A minibinder against a Vibrionaceae anti-anti-sigma factor

The binder covered a largely helical surface of an anti-anti-sigma factor from Vibrionaceae, where exposed hydrophobic side chains lay among a few polar and charged ones. All structures and binding effects described here were computed, and none was measured.

Target sequence: MDCLLGESLEISTVMDAKIQYAEWLKQSSLLRVNASQVSKVDTAGVQLLASLFVSAKQLNVAIELSESSAVLTEAFVTLGLTSVFNDETDG

Starting binder, 90 residues: SFSLLYRIMEKQNFTPEQKKIAIRLAKAEEKGDVDKVLDILYEMKDNADKYGVSKKKVQKAINFVEKYGEELLDPDDPLGPAPFFLAAFN

The two are predicted to dock like this:
């Protein structure tokens, strides 16, 4: 299932994102999250996205992050969340 | 879950005081206790130097919790009551 992230992952959008992420977890056993449009992030938005990945793994829903923008990549590296989004090894 | 909290605290080298208040905050969030979350956020604001936080960022978190509190902190949410308010530390 292809899941396109919006342009903003920020505290102002986390309520809508929370609802959408919960729906994604119900709809498929595989989530391909595409971050190509993400241009604005804050800590709250990144923490919620990380929660999606943790929840997917706990529910045995396969999940991957693709086309992460520089803004998003820099944010989750700074927070120490790289291993959450990039399974330490691909395989 | 608390796994994200522990990863962030380790990466950011939280002091014992920062760890204690972050854990208190996360527990209040898990219970959906909006009043307790606000009490803790105000404690962080009043002691910003002790906790290494920006008063302005803490105030933004307070305003957000006052606006969305019960919707944001639903303990039955599939994503759990994520520790969104660690944004106050950054």
């Amino acid at each position: 299932m292809d899941c396109l992230l919006g342009e903003s992952l920020e505290i102002s959008t986390v309520m809508d994102a929370k609802i959408q992420y919960a729906e994604w977890l119900k709809q498929s056993s595989l989530l391909r999250v595409n971050a190509s449009q993400v241009s604005k992030v804050d800590t709250a938005g990144v923490q919620l996205l990380a929660s999606l990945f943790v929840s997917a793994k706990q529910l045995n829903v396969a999940i991957e992050l693709s086309e992460s923008s520089a803004v998003l990549t820099e944010a989750f590296v700074t927070l120490g969340l790289t291993s959450v989004f990039n399974d330490e090894t691909d395989g | 879950s608390f796994s994200l909290l522990y990863r962030i605290m380790e990466k950011q080298n939280f002091t014992p005081e920062q760890k204690k208040i972050a854990i208190r905050l996360a527990k209040a969030e898990e219970k959906g206790d909006v009043d307790k979350v606000l009490d803790i956020l105000y404690e962080m604001k009043d002691n910003a130097d002790k906790y290494g936080v920006s008063k302005k960022k803490v105030q933004k978190a307070i305003n957000f919790v006052e606006k969305y509190g019960e919707e944001l902190l639903d303990p039955d949410d599939p994503l759990g009551p994520a520790p969104f308010f660690l944004a106050a530390f950054n």

The binder's first helix lay against target Ala50, Val54 and the stretch from Thr78 to Val84. Its fourth helix covered target Ile11, Val14 and Met15, and the following loop reached target Lys18, Tyr21, Ala22, Leu25 and Leu52. Each mutant was compared with the parent sequence, meaning the best design up to that point.

Replacing Ile8 with Thr in the binder's first helix improved predicted binding. Isoleucine had rested against target Leu81, whereas threonine touched target Leu79 and hydrogen-bonded to its backbone, and binder Leu4 took up contact with Leu81. A small side chain with a hydroxyl probably suited this exposed stretch of backbone. Thr8 entered the parent sequence.

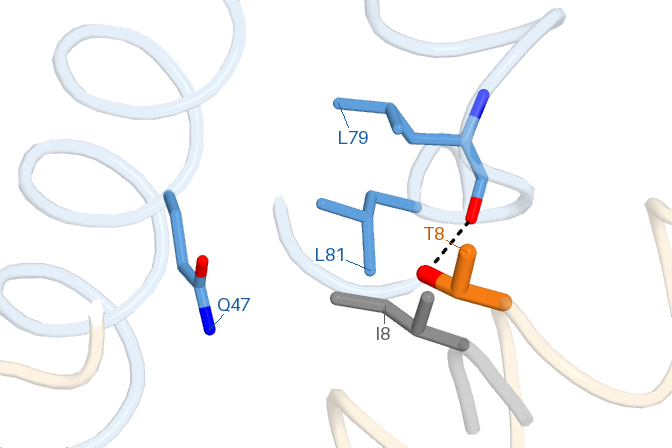
Binder Ile8 to Thr near target Gln47, Leu79 and Leu81, with the old side chain gray, the new one orange and target residues blue. Only one of the repeated predictions is pictured each time, with dashes for its possible hydrogen bonds; the description keeps to bonds found in a majority of the models.

With Lys57 changed to Arg in the binder's fourth helix, predicted binding was essentially unchanged. Both residues are positively charged, and neither made lasting contact with the target. Lysine stayed.

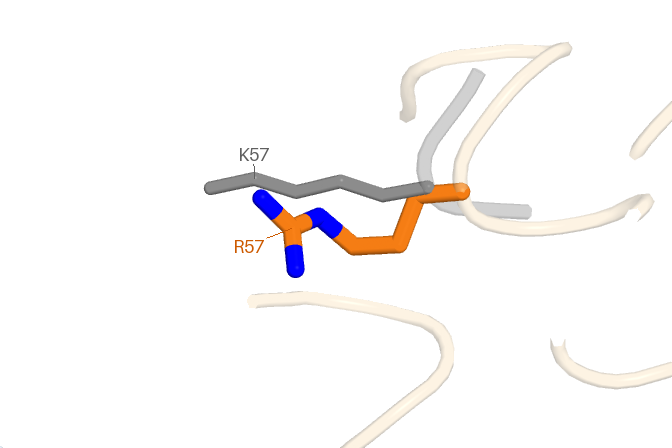
Binder Lys57 to Arg, with no target residue close enough to draw.

A binder mutant combining Arg7 to Ala with Pro83 to Lys scored about level with the parent sequence and was set aside. Arg7 had hydrogen-bonded to target Ser83 and lain against Leu81 and Val84, while alanine only grazed that region. In the binder's loop, Pro83 had touched target Gln47 and made a backbone hydrogen bond to it, but lysine merely brushed Gln47 and Leu48. These contacts seemed dispensable, unless the replacements offset each other.

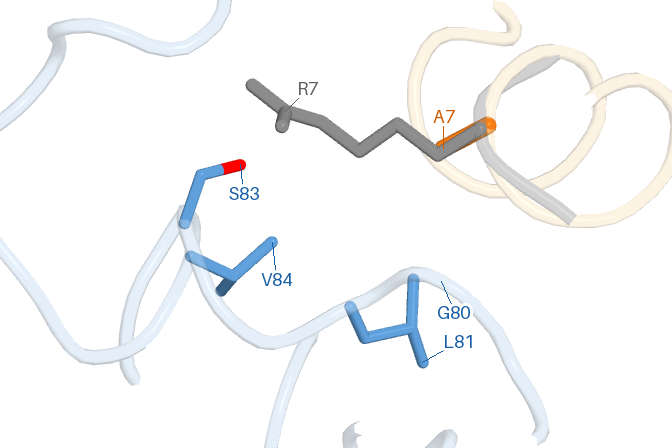
Binder Arg7 to Ala near target Gly80, Leu81, Ser83 and Val84.

Binder Leu25 to Val and Phe64 to Leu, made together, raised computed binding sharply. Position 25, in the second helix, had no steady target contact with either residue. Phe64 had pressed against target Ile11, Val14 and Met15, whereas leucine only skimmed the first two. New hydrogen bonds appeared elsewhere, from binder Leu4 and Thr8 to target Gln47 and from binder Pro78 to target Ser55, although binder Phe85 and Leu86 lost interactions with Gln47. The binder may have settled differently, but this mutant alone could not apportion the credit. Both replacements were kept.

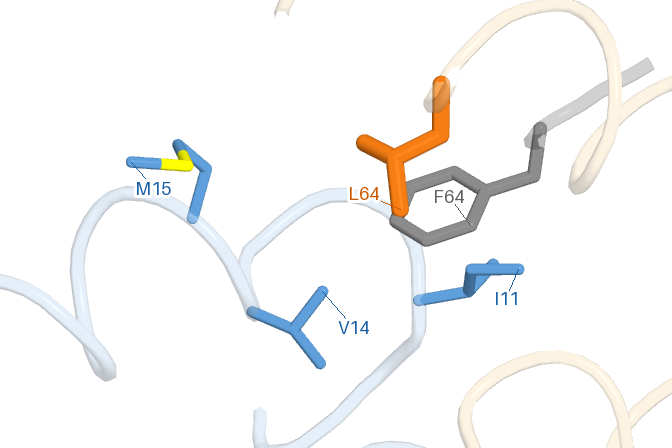
Binder Phe64 to Leu near target Ile11, Val14 and Met15.

The binder mutant carrying Lys60 to Tyr and Leu79 to Tyr scored far below the parent sequence. Tyr60 kept lysine's contact with target Ile11 and added Ser12. In the loop, Leu79 had nestled among target Lys18, Tyr21, Leu25 and Leu52; tyrosine reached Ser51 as well and hydrogen-bonded to the backbone of Tyr21 and Ala22. Binder Ala82 meanwhile lost target Leu48. The added bulk may have displaced the loop, though either replacement could have been responsible.

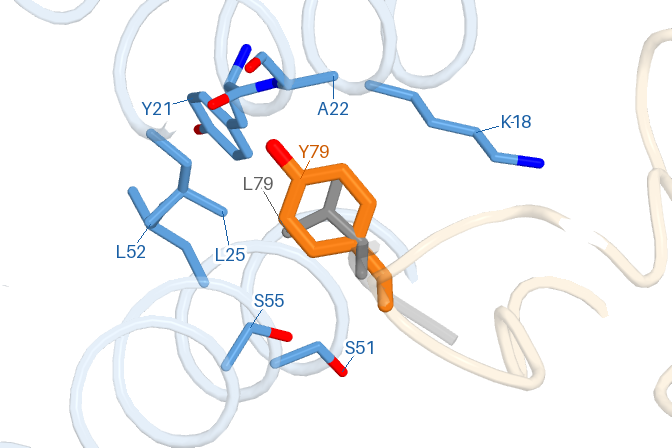
Binder Leu79 to Tyr among target Lys18, Tyr21, Ala22, Leu25, Ser51, Leu52 and Ser55.

Computed binding went down when Tyr68, in the binder's fourth helix, became Ile. Both side chains lay on target Met15, and binder Arg7 lost its contact with target Val84. Methionine packs well against aromatic rings, so a short, branched side chain may have been a poorer cover.

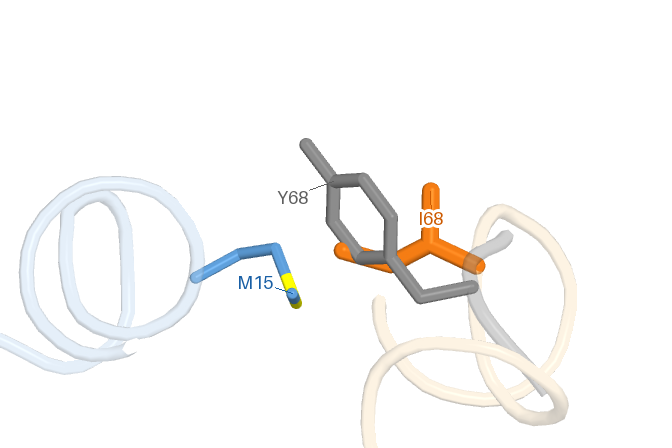
Binder Tyr68 to Ile beside target Met15.

Binder Tyr68 to Arg also reduced predicted binding. Arginine still reached target Met15, so the contacts alone did not explain the loss. Together with the isoleucine mutant, it suggested that the ring itself mattered.

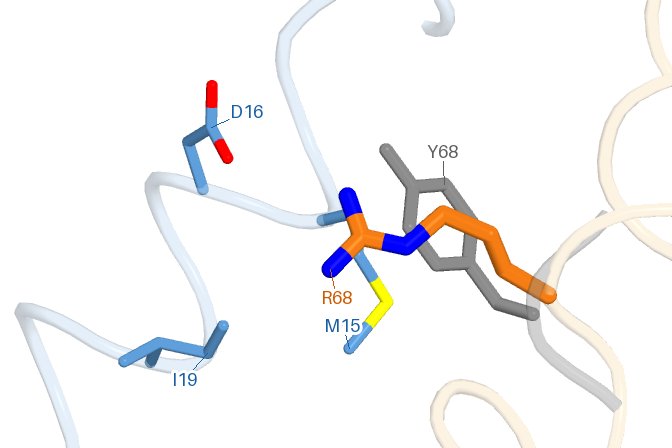
Binder Tyr68 to Arg near target Met15, Asp16 and Ile19.

Glu71 to Ala with Leu72 to Arg, both in the binder's loop, lowered computed binding greatly. Both original residues had rested on target Met15. Alanine lost that contact, while arginine kept it, hydrogen-bonded to the Met15 backbone, touched Ile19 and formed a salt bridge with Asp16. Binder Leu79 also lost target Leu25. The exposed polar bonds perhaps could not repay a weaker hydrophobic cover, but the two replacements were not separated.

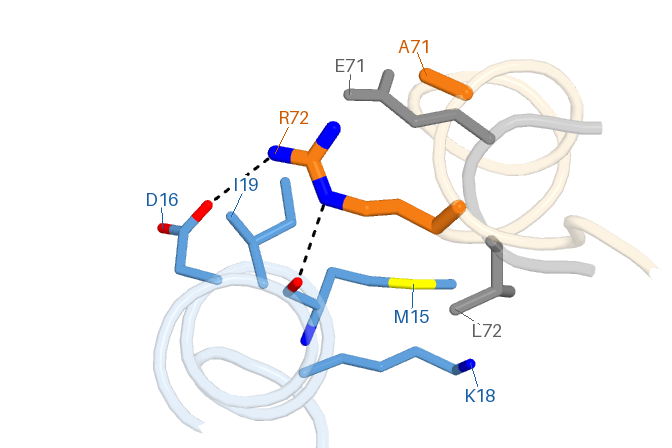
Binder Leu72 to Arg and Glu71 to Ala near target Met15, Asp16, Lys18 and Ile19.

Predicted binding was much reduced by binder Arg7 to Glu combined with Leu86 to Ile. Glutamate kept none of arginine's contacts, and isoleucine, in the fifth helix, retained target Gln47 but lost Thr43. The backbone hydrogen bond from binder Leu4 to Gln47 also disappeared. Since alanine at position 7 had been tolerated in another pair, the reversed charge or the altered branching at position 86 seemed a likelier cause than the absence of arginine.

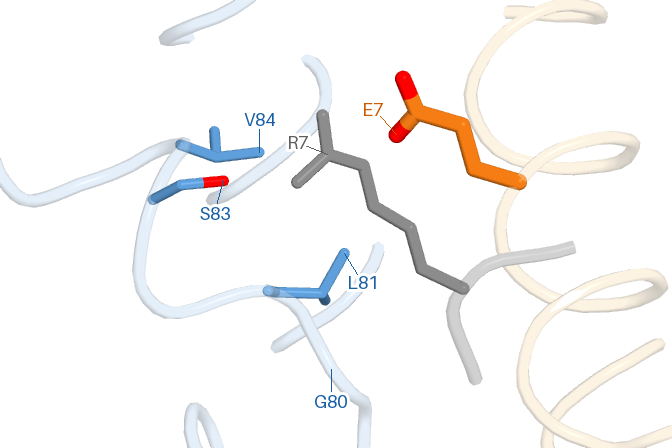
Binder Arg7 to Glu near target Gly80, Leu81, Ser83 and Val84.

Changing binder Leu64 to Phe, with Val25 left in place, gave a mutant far below the parent sequence. The ring regained target Ile11, Val14 and Met15, but the hydrogen bonds from binder Leu4 and Thr8 to target Gln47, and from binder Pro78 to target Ser55, vanished. This pointed to Leu64 as the source of the earlier gain. The larger ring may have propped the binder away from better contacts elsewhere.

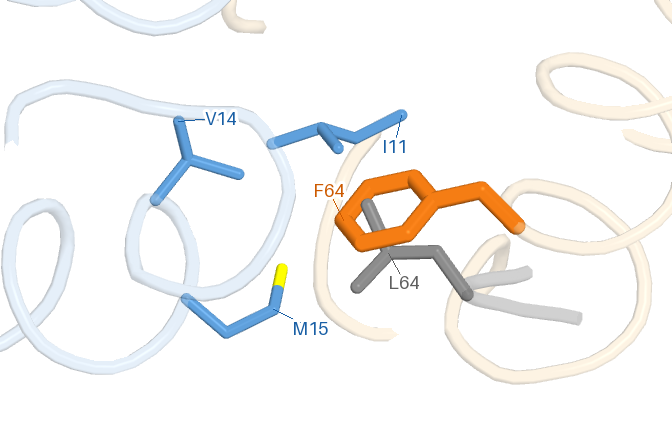
Binder Leu64 to Phe near target Ile11, Val14 and Met15.

Binder Lys57 to Arg, now made alongside Val25 and Leu64, improved predicted binding. Again neither residue held a steady contact with the target, leaving both the gain and the difference from the earlier result unexplained. Arg57 joined the parent sequence.

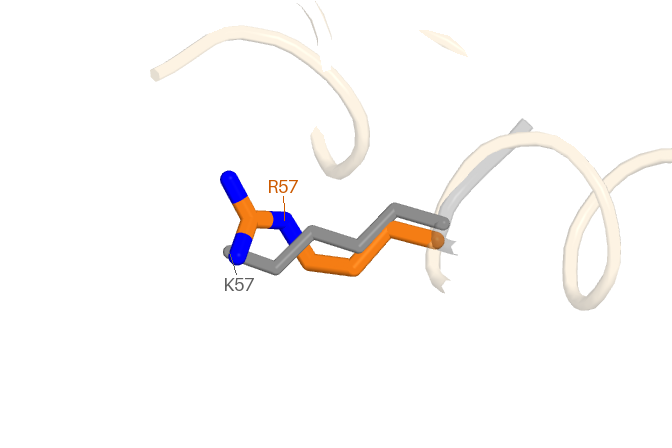
Binder Lys57 to Arg, again with no target residue within drawing range.

When binder Leu79 became Asp, computed binding fell steeply. Aspartate gave up target Lys18, Tyr21, Leu25 and Leu52, touching Ser51 and hydrogen-bonding to Ser55 instead, while binder Pro78 lost its own bond to Ser55. A short, charged side chain probably left the hydrophobic pocket unfilled.

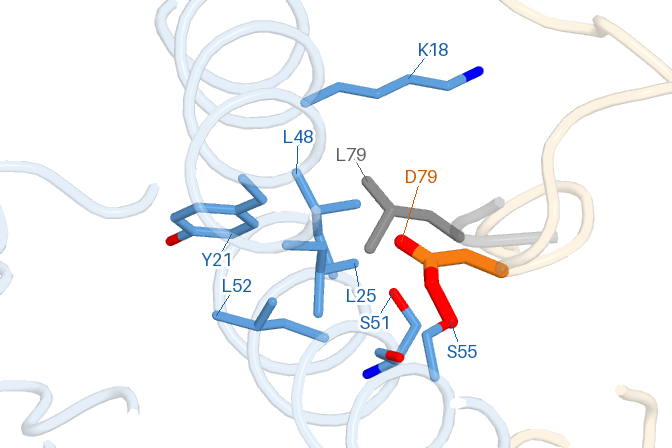
Binder Leu79 to Asp among target Lys18, Tyr21, Leu25, Leu48, Ser51, Leu52 and Ser55.

Binder Leu79 to Phe likewise scored far below the parent sequence. Phenylalanine kept all of leucine's partners and added target Ala22 and Ser51, while binder Leu64 lost target Val14. Hydrophobicity was evidently not enough. Taken with tyrosine and aspartate, the result suggested a pocket suited to the size and shape of leucine.

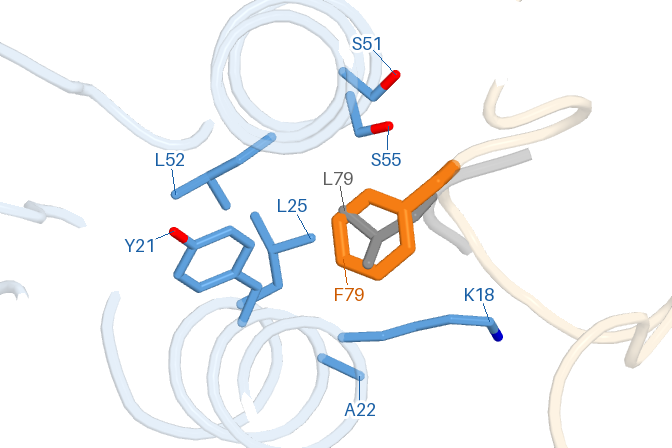
Binder Leu79 to Phe among target Lys18, Tyr21, Ala22, Leu25, Ser51, Leu52 and Ser55.

Two replacements in the binder's loop, Glu70 to Pro and Ala82 to Pro, together reduced predicted binding. Position 70 made no stable target contact before or after. Pro82 kept alanine's contact with target Leu48 and added Lys18, while binder Asp77 stopped packing against that lysine. Proline restricts the backbone, and either one might have strained the loop.

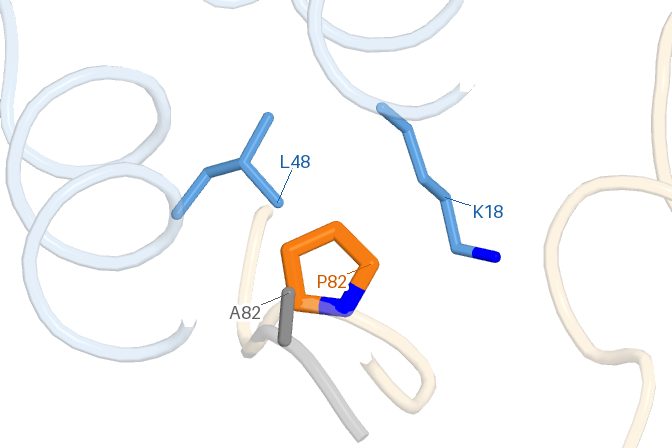
Binder Ala82 to Pro near target Lys18 and Leu48.

Binder Thr8 to Ile sent computed binding far down. Isoleucine lay against target Leu79 and Leu81 but could not reproduce threonine's hydrogen bonds to Gln47 and the Leu79 backbone. Binder Leu4 also lost its bond to Gln47 and its contact with Leu81. The hydroxyl appeared to help seat the whole first helix.

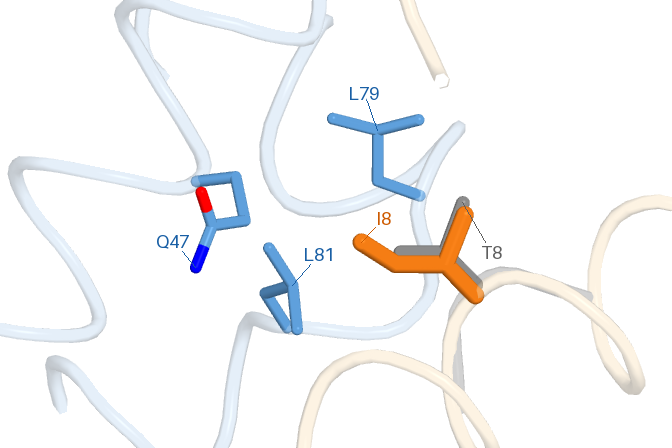
Binder Thr8 to Ile near target Gln47, Leu79 and Leu81.

Binder Leu64 to Phe, repeated with Arg57 present, again reduced predicted binding greatly. The ring added target Met15 to leucine's contacts with Ile11 and Val14, and once more binder Leu4 and Thr8 lost their hydrogen bonds to target Gln47. The repetition supported the idea that bulk here disturbed the first helix.

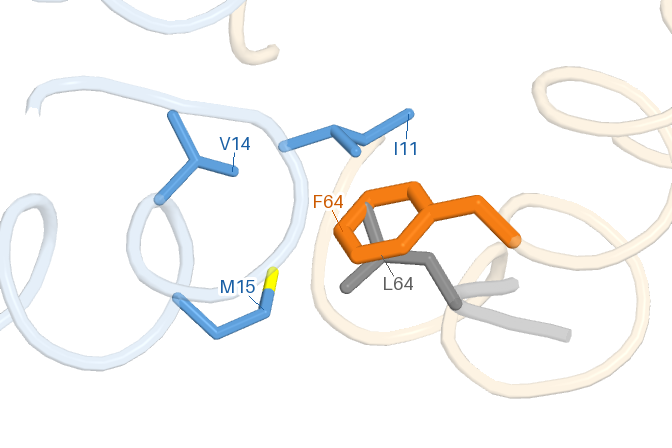
Binder Leu64 to Phe beside target Ile11, Val14 and Met15.

Lys11 to Gln in the binder's first helix left predicted binding about the same. Both side chains lay across target Leu79 and Gly80, suggesting that the positive charge contributed little. Lysine was retained.

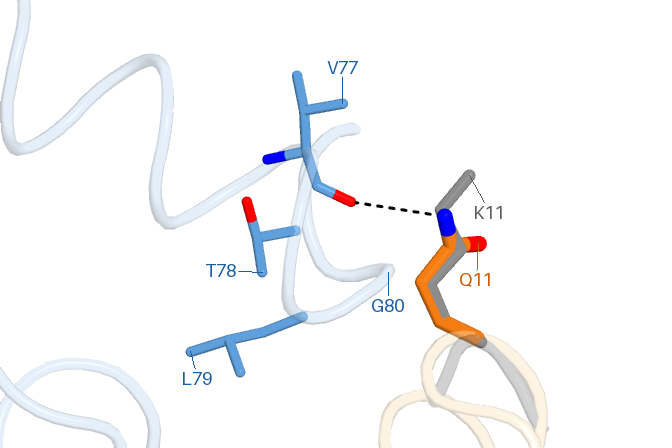
Binder Lys11 to Gln near target Val77, Thr78, Leu79 and Gly80.

The binder mutant with Pro83 changed to Phe scored above the parent sequence and was kept. Proline had rested on target Gln47, which phenylalanine only brushed. Binder Leu72 gained target Lys18, and binder Ala87 reached target Ile11 as Lys60 and Leu64 withdrew from it. The ring's own contacts did not account for the gain, which may have come from a rearranged loop.

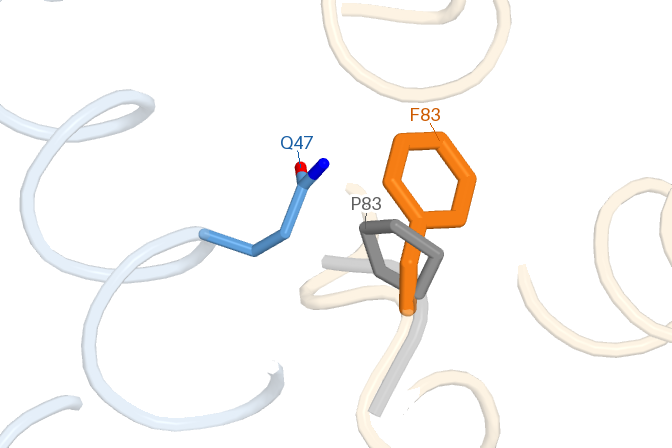
Binder Pro83 to Phe beside target Gln47.

This mutant was the best design overall. It carried Ile8 to Thr, Leu25 to Val, Lys57 to Arg, Phe64 to Leu and Pro83 to Phe, and its predicted binding was far above that of the starting binder, with a confidently modelled interface.

Final binder: SFSLLYRTMEKQNFTPEQKKIAIRVAKAEEKGDVDKVLDILYEMKDNADKYGVSKKRVQKAINLVEKYGEELLDPDDPLGPAFFFLAAFN

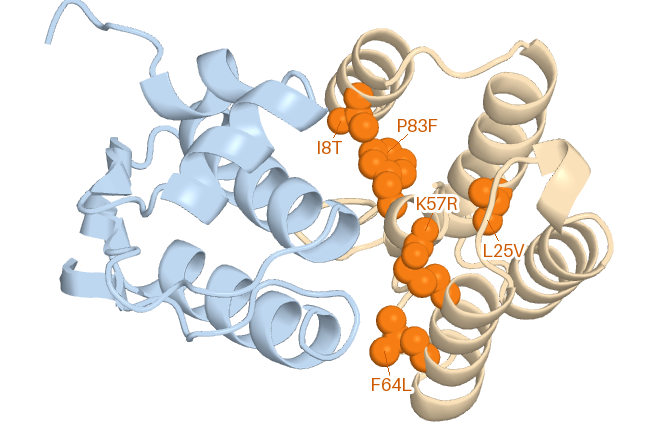
The final complex, with the target pale blue, the binder pale orange and side chains that differ from the start as orange spheres.

The predictions favored a binder anchored in three places. In the first helix, Thr8 supplied a small hydrogen-bonding side chain for target Gln47 and the Leu79 backbone, beside Leu4, which covered target Ala50, Ser51, Val54 and Leu81. In the loop, binder Leu79 supplied a medium-sized aliphatic side chain for the pocket of target Lys18, Tyr21 and Leu52, next to the salt bridge from binder Asp77 to Lys18. Over target Met15, the aromatic Tyr68 was preferred, flanked by Glu71 and Leu72. Leucine at binder position 64 was strongly favored over phenylalanine, while Arg57 and Phe83 helped for less clear reasons, and position 11 accepted glutamine.

The predictions disfavored isoleucine at binder position 8, phenylalanine at 64, isoleucine or arginine at 68, and a ring or negative charge at 79. The paired replacements at 7 and 86, at 71 and 72, and at 70 and 82 were also unfavorable. On this surface, side chains that fitted and preserved the hydrogen bonds to target Gln47 generally fared better in computation than those that simply touched more of the target.